Redesigning a minibinder against a recombinase family protein

A site that mixes arginines with exposed hydrocarbon poses a double problem: a binder must cover the nonpolar surface while replacing the water it strips from the polar groups nearby. Such a site was presented by a recombinase family protein from Acetobacteraceae, of which the sequence below may be a single domain.

Target sequence: MRAGSTTRYAVGLYRVSTAEQGQSGLGLEAQQASVRAFVASQGWTLVSEHSDIASGKDDRRPGFQAALLKCRQLGAALVAARLDRITRRAHTLSQLLEDGVSIRAADMPGADDLMMRIYAAMAQKERELISARTKAALAAAKTRGTVLGGDRGYRPERGPEAGAAAVARRRAAERASYRLALEIERVRAYGVQSHAEMARVLTARGVPTPRGGRVWTHTTVARVLQRIPGSTTAACRGQVP

Starting binder sequence: SIYEDFQDKLNEIFYDFLKKQGVPSDLAVDFFNEFYEQNPDISMEELAEKQFLFLLRKLAEWRAQ

In silico complex, binder last:
């Protein structure tokens, strides 16, 4: 095969609801047109098309399974009109990508393999965070000695917090909140009046969020203002005294 | 809280993604603000998927201009 060959196989996958089935195939025809146009625009060969009817009772998705088999046999890209025609579950998308299946959605033509891998990674991180929350709750129930800043010398499998260390962390958090409040007041001095505008300015200036990130949203601003020790004068909807 | 940590981590991941696509930082923040305004009570279980799909749509619209 010549270097840089763009010849590739594609497998179309469609999914219609019972209601869409009754509309003279309007949903199916639109999906087919979108996928066929996308595949043609890529210069790929559409080798087969598969469809499923979402009846509420049959979630086995025989069209989906047949499409996957074809993709694995030929190294073909799985193409749908919209990503949710393939799956609405990020975990399933991640599994498909890890299995080496290339996935495209015609309504997101800029969403190439890189963007799909980013989506899968983000969904996997969501699952990890949920699992960590569950593990933390179970671990707290088991140890029963979780202390608010002083450990009585009990040493569970998880390292306990030392009392002096907990006090130091609390004081550091108070100083960081106070410093952030001062930076927010400086931004207000430039005439910024809403949390949304504040978020744009703080992000553009590179001010770190409390968790060390770079991007602020209006909810991030609101949370910071609510957590400042003492009083905040700008907790409401961007009003400034 | 675990939810707020999750939100902040997702925001950072999605911000990196938007920046790699060439989105200016103020526009990226506008996308996030719009998402949270439209989804004020979104659950932790729905957050990653809905936010990502929303951002992909905004990115596609921005590129088409």
């Amino acid at each position: 095969m010549r270097a840089g060959s763009t010849t590739r196989y594609a497998v179309g996958l469609y999914r219609v609801s019972t209601a869409e089935q009754g509309q003279s195939g309007l949903g199916l025809e639109a999906q087919q047109a979108s996928v066929r146009a996308f595949v043609a625009s890529q210069g790929w060969t559409l080798v087969s098309e598969h469809s499923d009817i979402a009846s509420g009772k049959d979630d086995r998705r025989p069209g989906f399974q047949a499409a996957l088999l074809k993709c694995r046999q030929l190294g073909a890209a799985l193409v749908a009109a919209r990503l949710d025609r393939i799956t609405r579950r990020a975990h399933t998308l991640s599994q498909l990508l890890e299995d080496g299946v290339s996935i495209r959605a015609a309504d997101m033509p800029g969403a190439d393999d890189l963007m799909m891998r980013i989506y899968a990674a983000m969904a996997q991180k969501e699952r990890e965070l949920i699992s960590a929350r569950t593990k933390a709750a179970l671990a707290a129930a088991k140890t029963r000695g979780t202390v608010l800043g002083g450990d009585r010398g009990y040493r569970p499998e998880r390292g306990p917090e030392a009392g002096a260390a907990a006090v130091a962390r609390r004081r550091a958090a108070e100083r960081a909140s106070y410093r952030l409040a001062l930076e927010i007041e400086r931004v207000r001095a430039y005439g910024v009046q809403s949390h949304a505008e504040m978020a744009r300015v703080l992000t553009a200036r590179g001010v770190p969020t409390p968790r060390g990130g770079r991007v602020w949203t209006h909810t991030t601003v609101a949370r910071v203002l609510q957590r400042i020790p003492g009083s905040t004068t700008a907790a409401c909807r961007g009003q400034v005294p | 809280s675990i939810y707020e940590d999750f939100q902040d981590k997702l925001n950072e991941i999605f911000y990196d993604f938007l920046k790699k696509q060439g989105v200016p930082s103020d526009l990226a923040v506008d996308f996030f603000n719009e998402f949270y305004e439209q989804n004020p009570d979104i659950s932790m279980e729905e957050l990653a998927e809905k936010q990502f799909l929303f951002l992909l749509r905004k990115l596609a619209e921005w590129r088409a201009q």

The binder had 65 residues in three helices. Each variant was made from the best design so far, called the incumbent, and compared with it. All structures and outcomes here were predicted by a structural model and, though plausible, were not verified by experiment.

1. The E12->M, D26->L variant's predicted grip on the target was far looser than before. In helix 1, binder E12 had rested against target G213 and R214, formed a salt bridge with R214 and hydrogen-bonded to the backbone of R214 and V215. Binder D26, in helix 2, had only grazed target R200. The variant could not be placed reliably. Losing the glutamate's polar bonds was a plausible cause, but the two substitutions were not tested separately. Both were discarded.

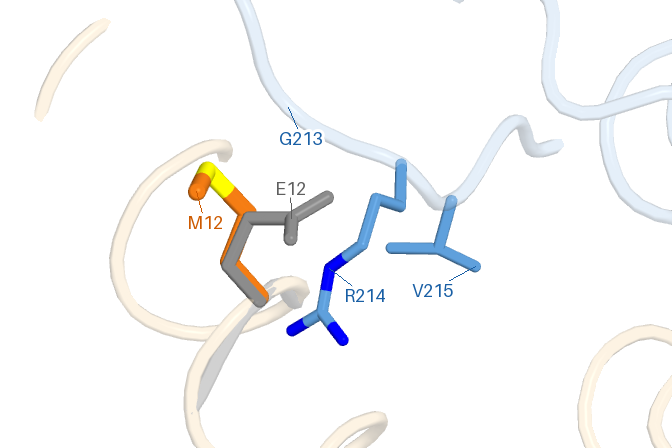
E12->M, overlaid on the earlier pose, with the old side chain gray, the new one orange and target G213, R214 and V215 blue. In every panel, a dashed line is a polar contact in that particular model; the description keeps to bonds found in a majority of the models.

2. The mutant E4->K was classified, by prediction, as strongly affinity-reducing. Binder E4, in helix 1, had lain against target R223 and paired with R227. With lysine there, no dependable binding arrangement emerged, probably because a positive side chain was repelled by these arginines. The starting design remained the incumbent.

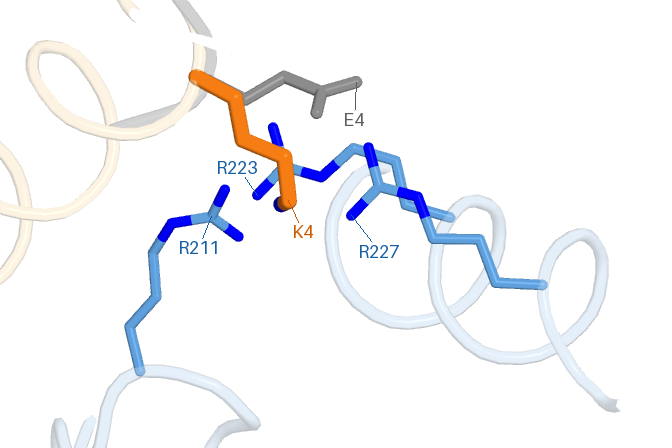
E4->K, overlaid on the earlier pose, with target R211, R223 and R227.

3. Once E49->Q was in the sequence, predicted affinity was much higher. In helix 3, the glutamate had touched target Y119, whereas the glutamine met A90 and L93 and hydrogen-bonded to S94. The whole binder shifted: its I2 gained target E128 and L129, while its I13 left target M122 and its F17 left target M115. A neutral amide is easier to bury than a carboxylate and can also donate hydrogen bonds, which may have favored the new seating. This variant became the incumbent.

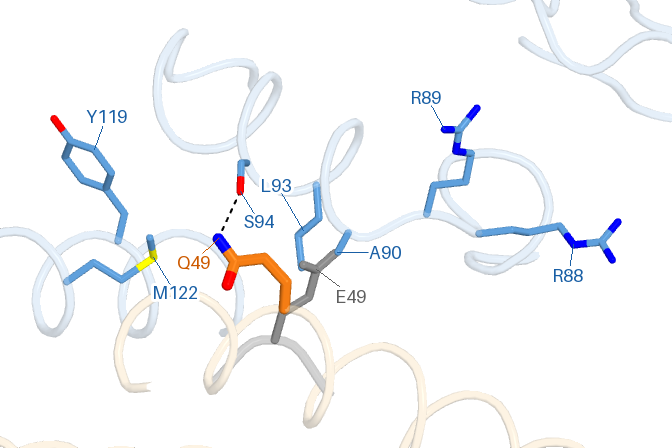
E49->Q with target residues including A90, L93, S94 and Y119.

4. F52->Y on the binder sent computed binding down relative to the incumbent. Binder F52, in helix 3, now sat among target L83, L93, L114, M115 and I118. Tyrosine kept most of these neighbors but lost I118, and binder L56 and L59 parted from target L83 and M108, respectively. The added hydroxyl was presumably too bulky or too polar for this hydrophobic pocket, and the substitution was dropped.

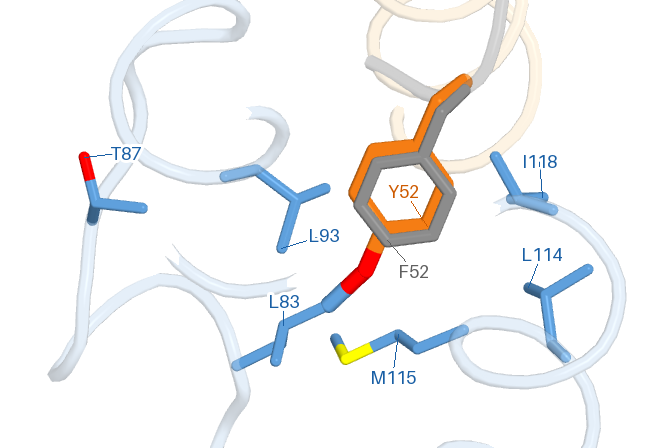
F52->Y among target L83, T87, L93, L114, M115 and I118.

5. When it came to Y15->Q, modelled binding got much worse. Binder Y15, in helix 1, had leaned on target R214 and V215, and the variant had no trustworthy placement. An aromatic ring offers a broad face to arginine and valine side chains, which a slender, flexible glutamine probably could not replace. Tyrosine was retained.

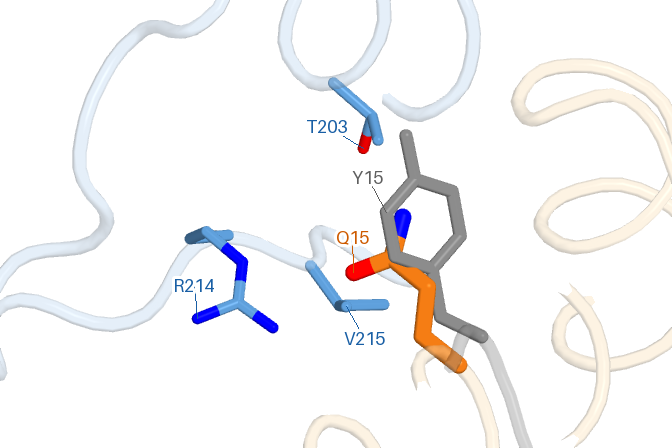
Y15->Q beside target T203, R214 and V215.

6. Binding was evaluated for F32->L with L53->N, which together were predicted to help. In helix 2, binder position 32 kept target T217 but gave up V215. In helix 3, position 53 exchanged packing against target R88 and R89 for a hydrogen bond to the R88 backbone. Binder L59 also lost target M108. An amide may have suited the exposed backbone better than leucine did, although this variant could not apportion the credit. Both substitutions entered the incumbent.

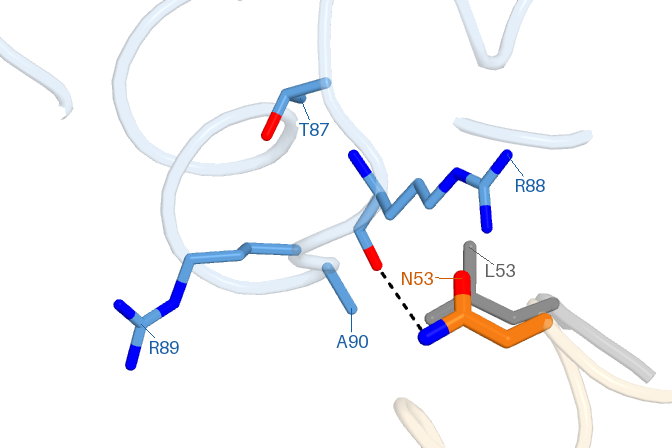
L53->N beside target T87, R88, R89 and A90.

7. The K9->D variant's computed grip was about as tight as before. Binder K9, in helix 1, had scarcely reached target A121, while aspartate formed a salt bridge with target R211. The new pair may have added little because that arginine already had acidic partners on the binder. The incumbent kept K9.

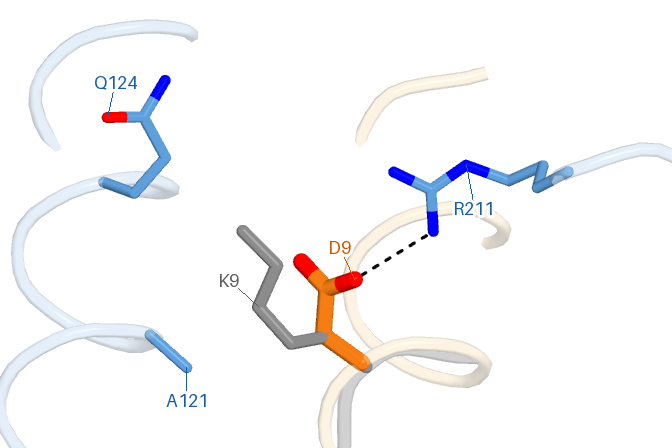
K9->D with target A121, Q124 and R211.

8. The prediction classed D5->N as affinity-reducing. Binder D5, in helix 1, had formed a salt bridge with target R211 while lying near the like charge of target E128. Asparagine removed that repulsion and still touched and hydrogen-bonded to R211. The ionic attraction was apparently worth more than the repulsion cost, and aspartate stayed.

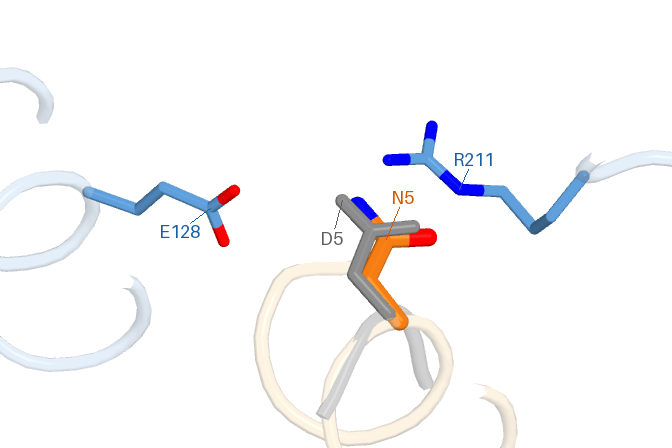
D5->N with target E128 and R211.

9. With E4->D in the sequence, expected affinity was essentially unchanged. In the incumbent, binder E4 formed salt bridges with target R211, R223 and R227, but the shorter aspartate reached only R223. Taken with the lysine variant, this suggested that the sign of the charge mattered more here than its reach. The substitution was not carried forward.

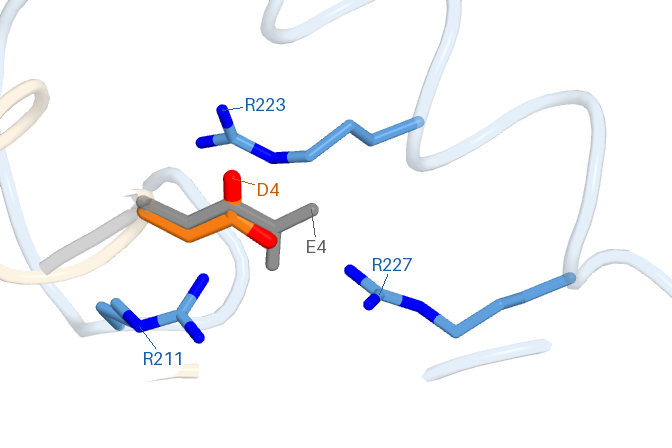
E4->D with target R211, R223 and R227.

10. K9->E and F52->A on the binder left predicted binding flat against the incumbent. Glutamate settled against target A121, while alanine gave up the ring's contacts with target L83, L93 and L114 and merely brushed I118. Binder Q49 gained target R88, and binder R63 lost its hydrogen bond to the backbone of target D107. Either the ring had contributed less than its contacts implied, or gains offset losses. Neither substitution was kept.

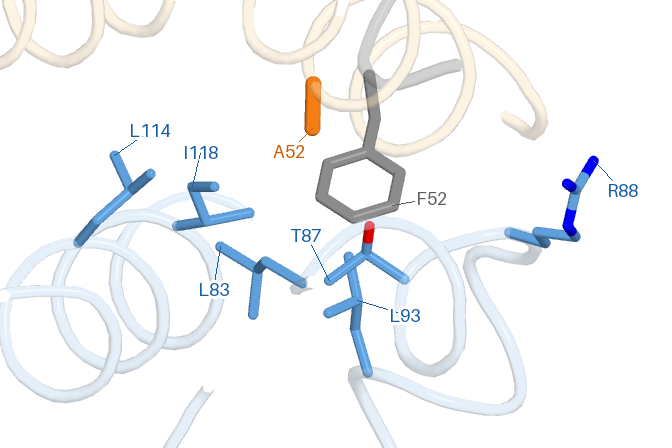
F52->A with target residues including L83, L93, L114 and I118.

11. As for I13->M, modelled binding got worse. Binder I13, in helix 1, had fitted against target R117 and I118, and methionine touched these as well as A121. Among several changes elsewhere, binder F17 traded target M108 for A111, and binder D16 lost its salt bridge with target R117. The longer, more flexible chain may have unsettled its neighbors, and the incumbent stood.

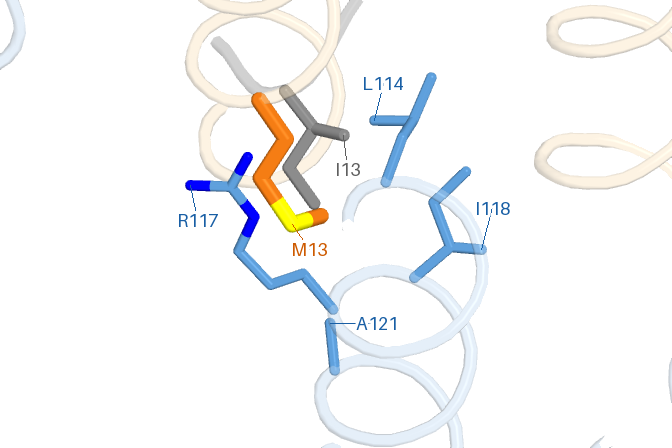
I13->M beside target L114, R117, I118 and A121.

12. Binding was evaluated for I13->L, which was predicted to hurt it. Leucine met target R117 and I118 just as isoleucine had. However, binder D16 again lost its bridge to target R117, and binder L56 left target L83, although binder D5 moved clear of target E128. Since both replacements lacked isoleucine's branch next to the backbone, that shape seemed to matter beyond hydrophobicity alone. Isoleucine stayed.

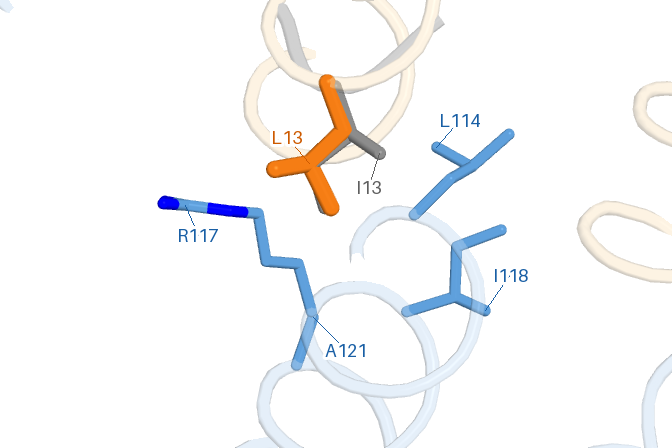
I13->L beside target L114, R117, I118 and A121.

13. The F52->L variant's predicted grip was tighter than before. Phenylalanine had contacted target L83, L93 and L114, whereas leucine nestled against T87, L93, M115 and I118. Binder Q49 gained hydrogen bonds to the backbone of target T87, R89 and L93, though binder R63 lost its bond to target D107. Leucine may have been small enough to let helix 3 settle while still filling space that alanine left empty. This variant became the incumbent.

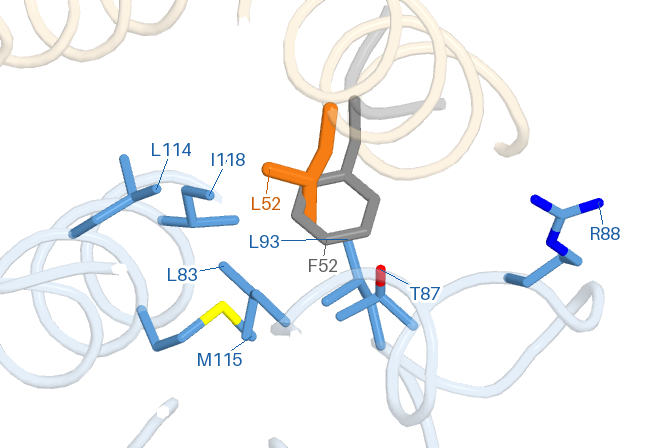
F52->L with target residues including T87, L93, M115 and I118.

14. The mutant F17->I was computed to be strongly affinity-reducing. Binder F17, in helix 1, had covered target M108 and L114, but isoleucine touched I118 instead. The binder shifted, its F6 moving from target A121 to L129 and its Q49 and L52 meeting target Y119. The ring's reach had probably helped to hold the incumbent in place, and phenylalanine was retained.

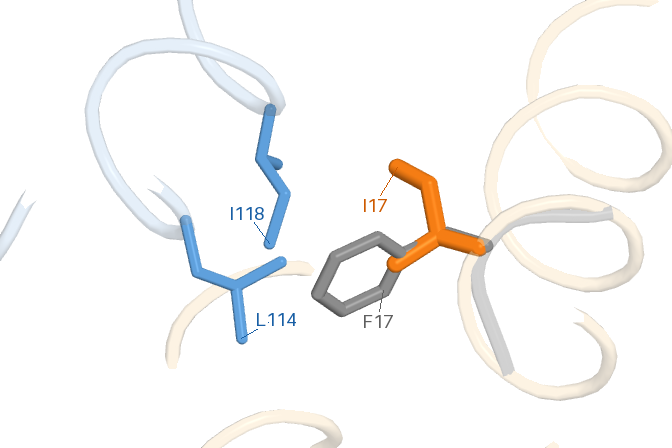
F17->I with target L114 and I118, the old binder overlaid on the new pose.

15. Once N53->L was in the sequence, predicted affinity was lower. Binder N53 had hydrogen-bonded to the side chain of target T87 and the backbone of T87 and R88. Leucine simply lay against R88, R89 and A90, and binder Q49 also lost its bond to target T87. This reversal isolated one substitution from variant 6 and supported a contribution from the amide, at least alongside binder L52. Asparagine stayed.

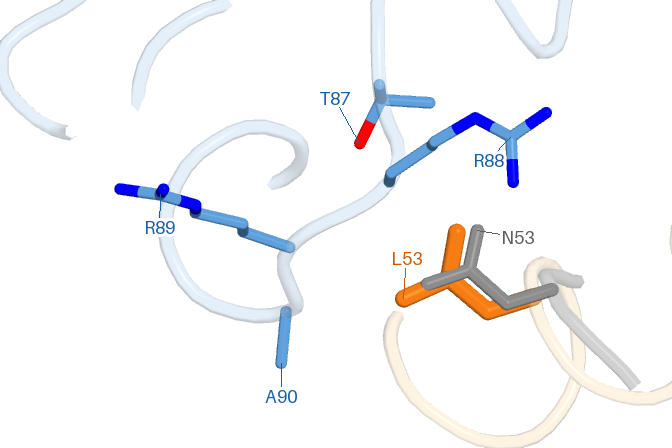
N53->L beside target T87, R88, R89 and A90.

16. E37->Q and A48->N on the binder sent modelled binding far below that of the incumbent. Position 37, in helix 2, touched target H218 before and after. Position 48, in helix 3, moved from target M122 to E126, and the binder shifted, its I2 losing target E128 and L129. A larger, polar residue may not have fitted where alanine met methionine, but the lost charge at position 37 could also have mattered. Both substitutions were discarded.

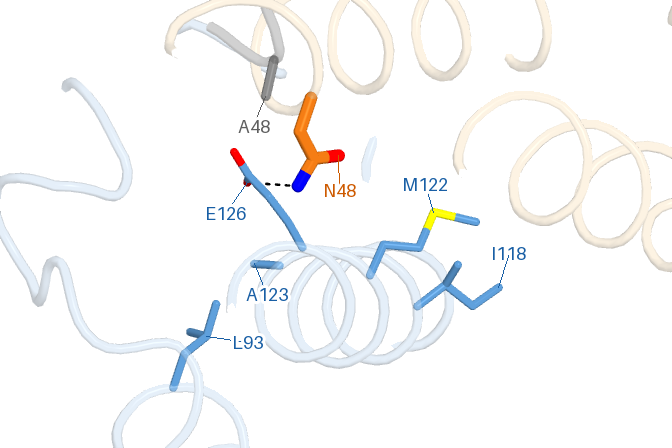
A48->N with target L93, I118, M122, A123 and E126.

The best design overall was variant 13, which carried F32->L, E49->Q, F52->L and L53->N. Its interface was modelled with confidence, and it was predicted to bind far better than the starting design.

Final binder sequence: SIYEDFQDKLNEIFYDFLKKQGVPSDLAVDFLNEFYEQNPDISMEELAQKQLNFLLRKLAEWRAQ

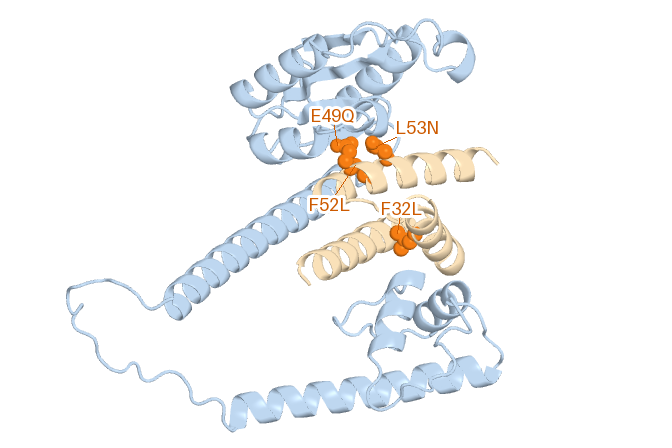
The whole final complex, with the target pale blue, the binder pale orange and the side chains that differ from the start as orange spheres.

The predictions favored a binder that answered each part of this target with its own chemistry. Toward target R211, R214, R223 and R227, they favored acidic side chains on helix 1: glutamate or aspartate at binder position 4 and aspartate at 5, supported by D8 and E12, which were not tested singly. Toward the nonpolar surfaces, they favored particular shapes: binder Y15 against target V215, binder I13 against target I118, binder F17 over target M108 and L114, and a medium-sized leucine at binder position 52. Toward the backbone from target T87 to L93, they favored neutral amides, with glutamine at binder position 49 and asparagine at 53. The separate value of binder L32 remained unknown.

On the binder, the predictions disfavored a positive charge at 4, loss of the charge at 5, methionine or leucine at 13, removal of the rings at 15 and 17, glutamate at 49, tyrosine at 52 and leucine at 53. Less certainly, because the evidence came from paired substitutions, they also argued against a nonpolar residue at 12 and a larger, polar one at 48.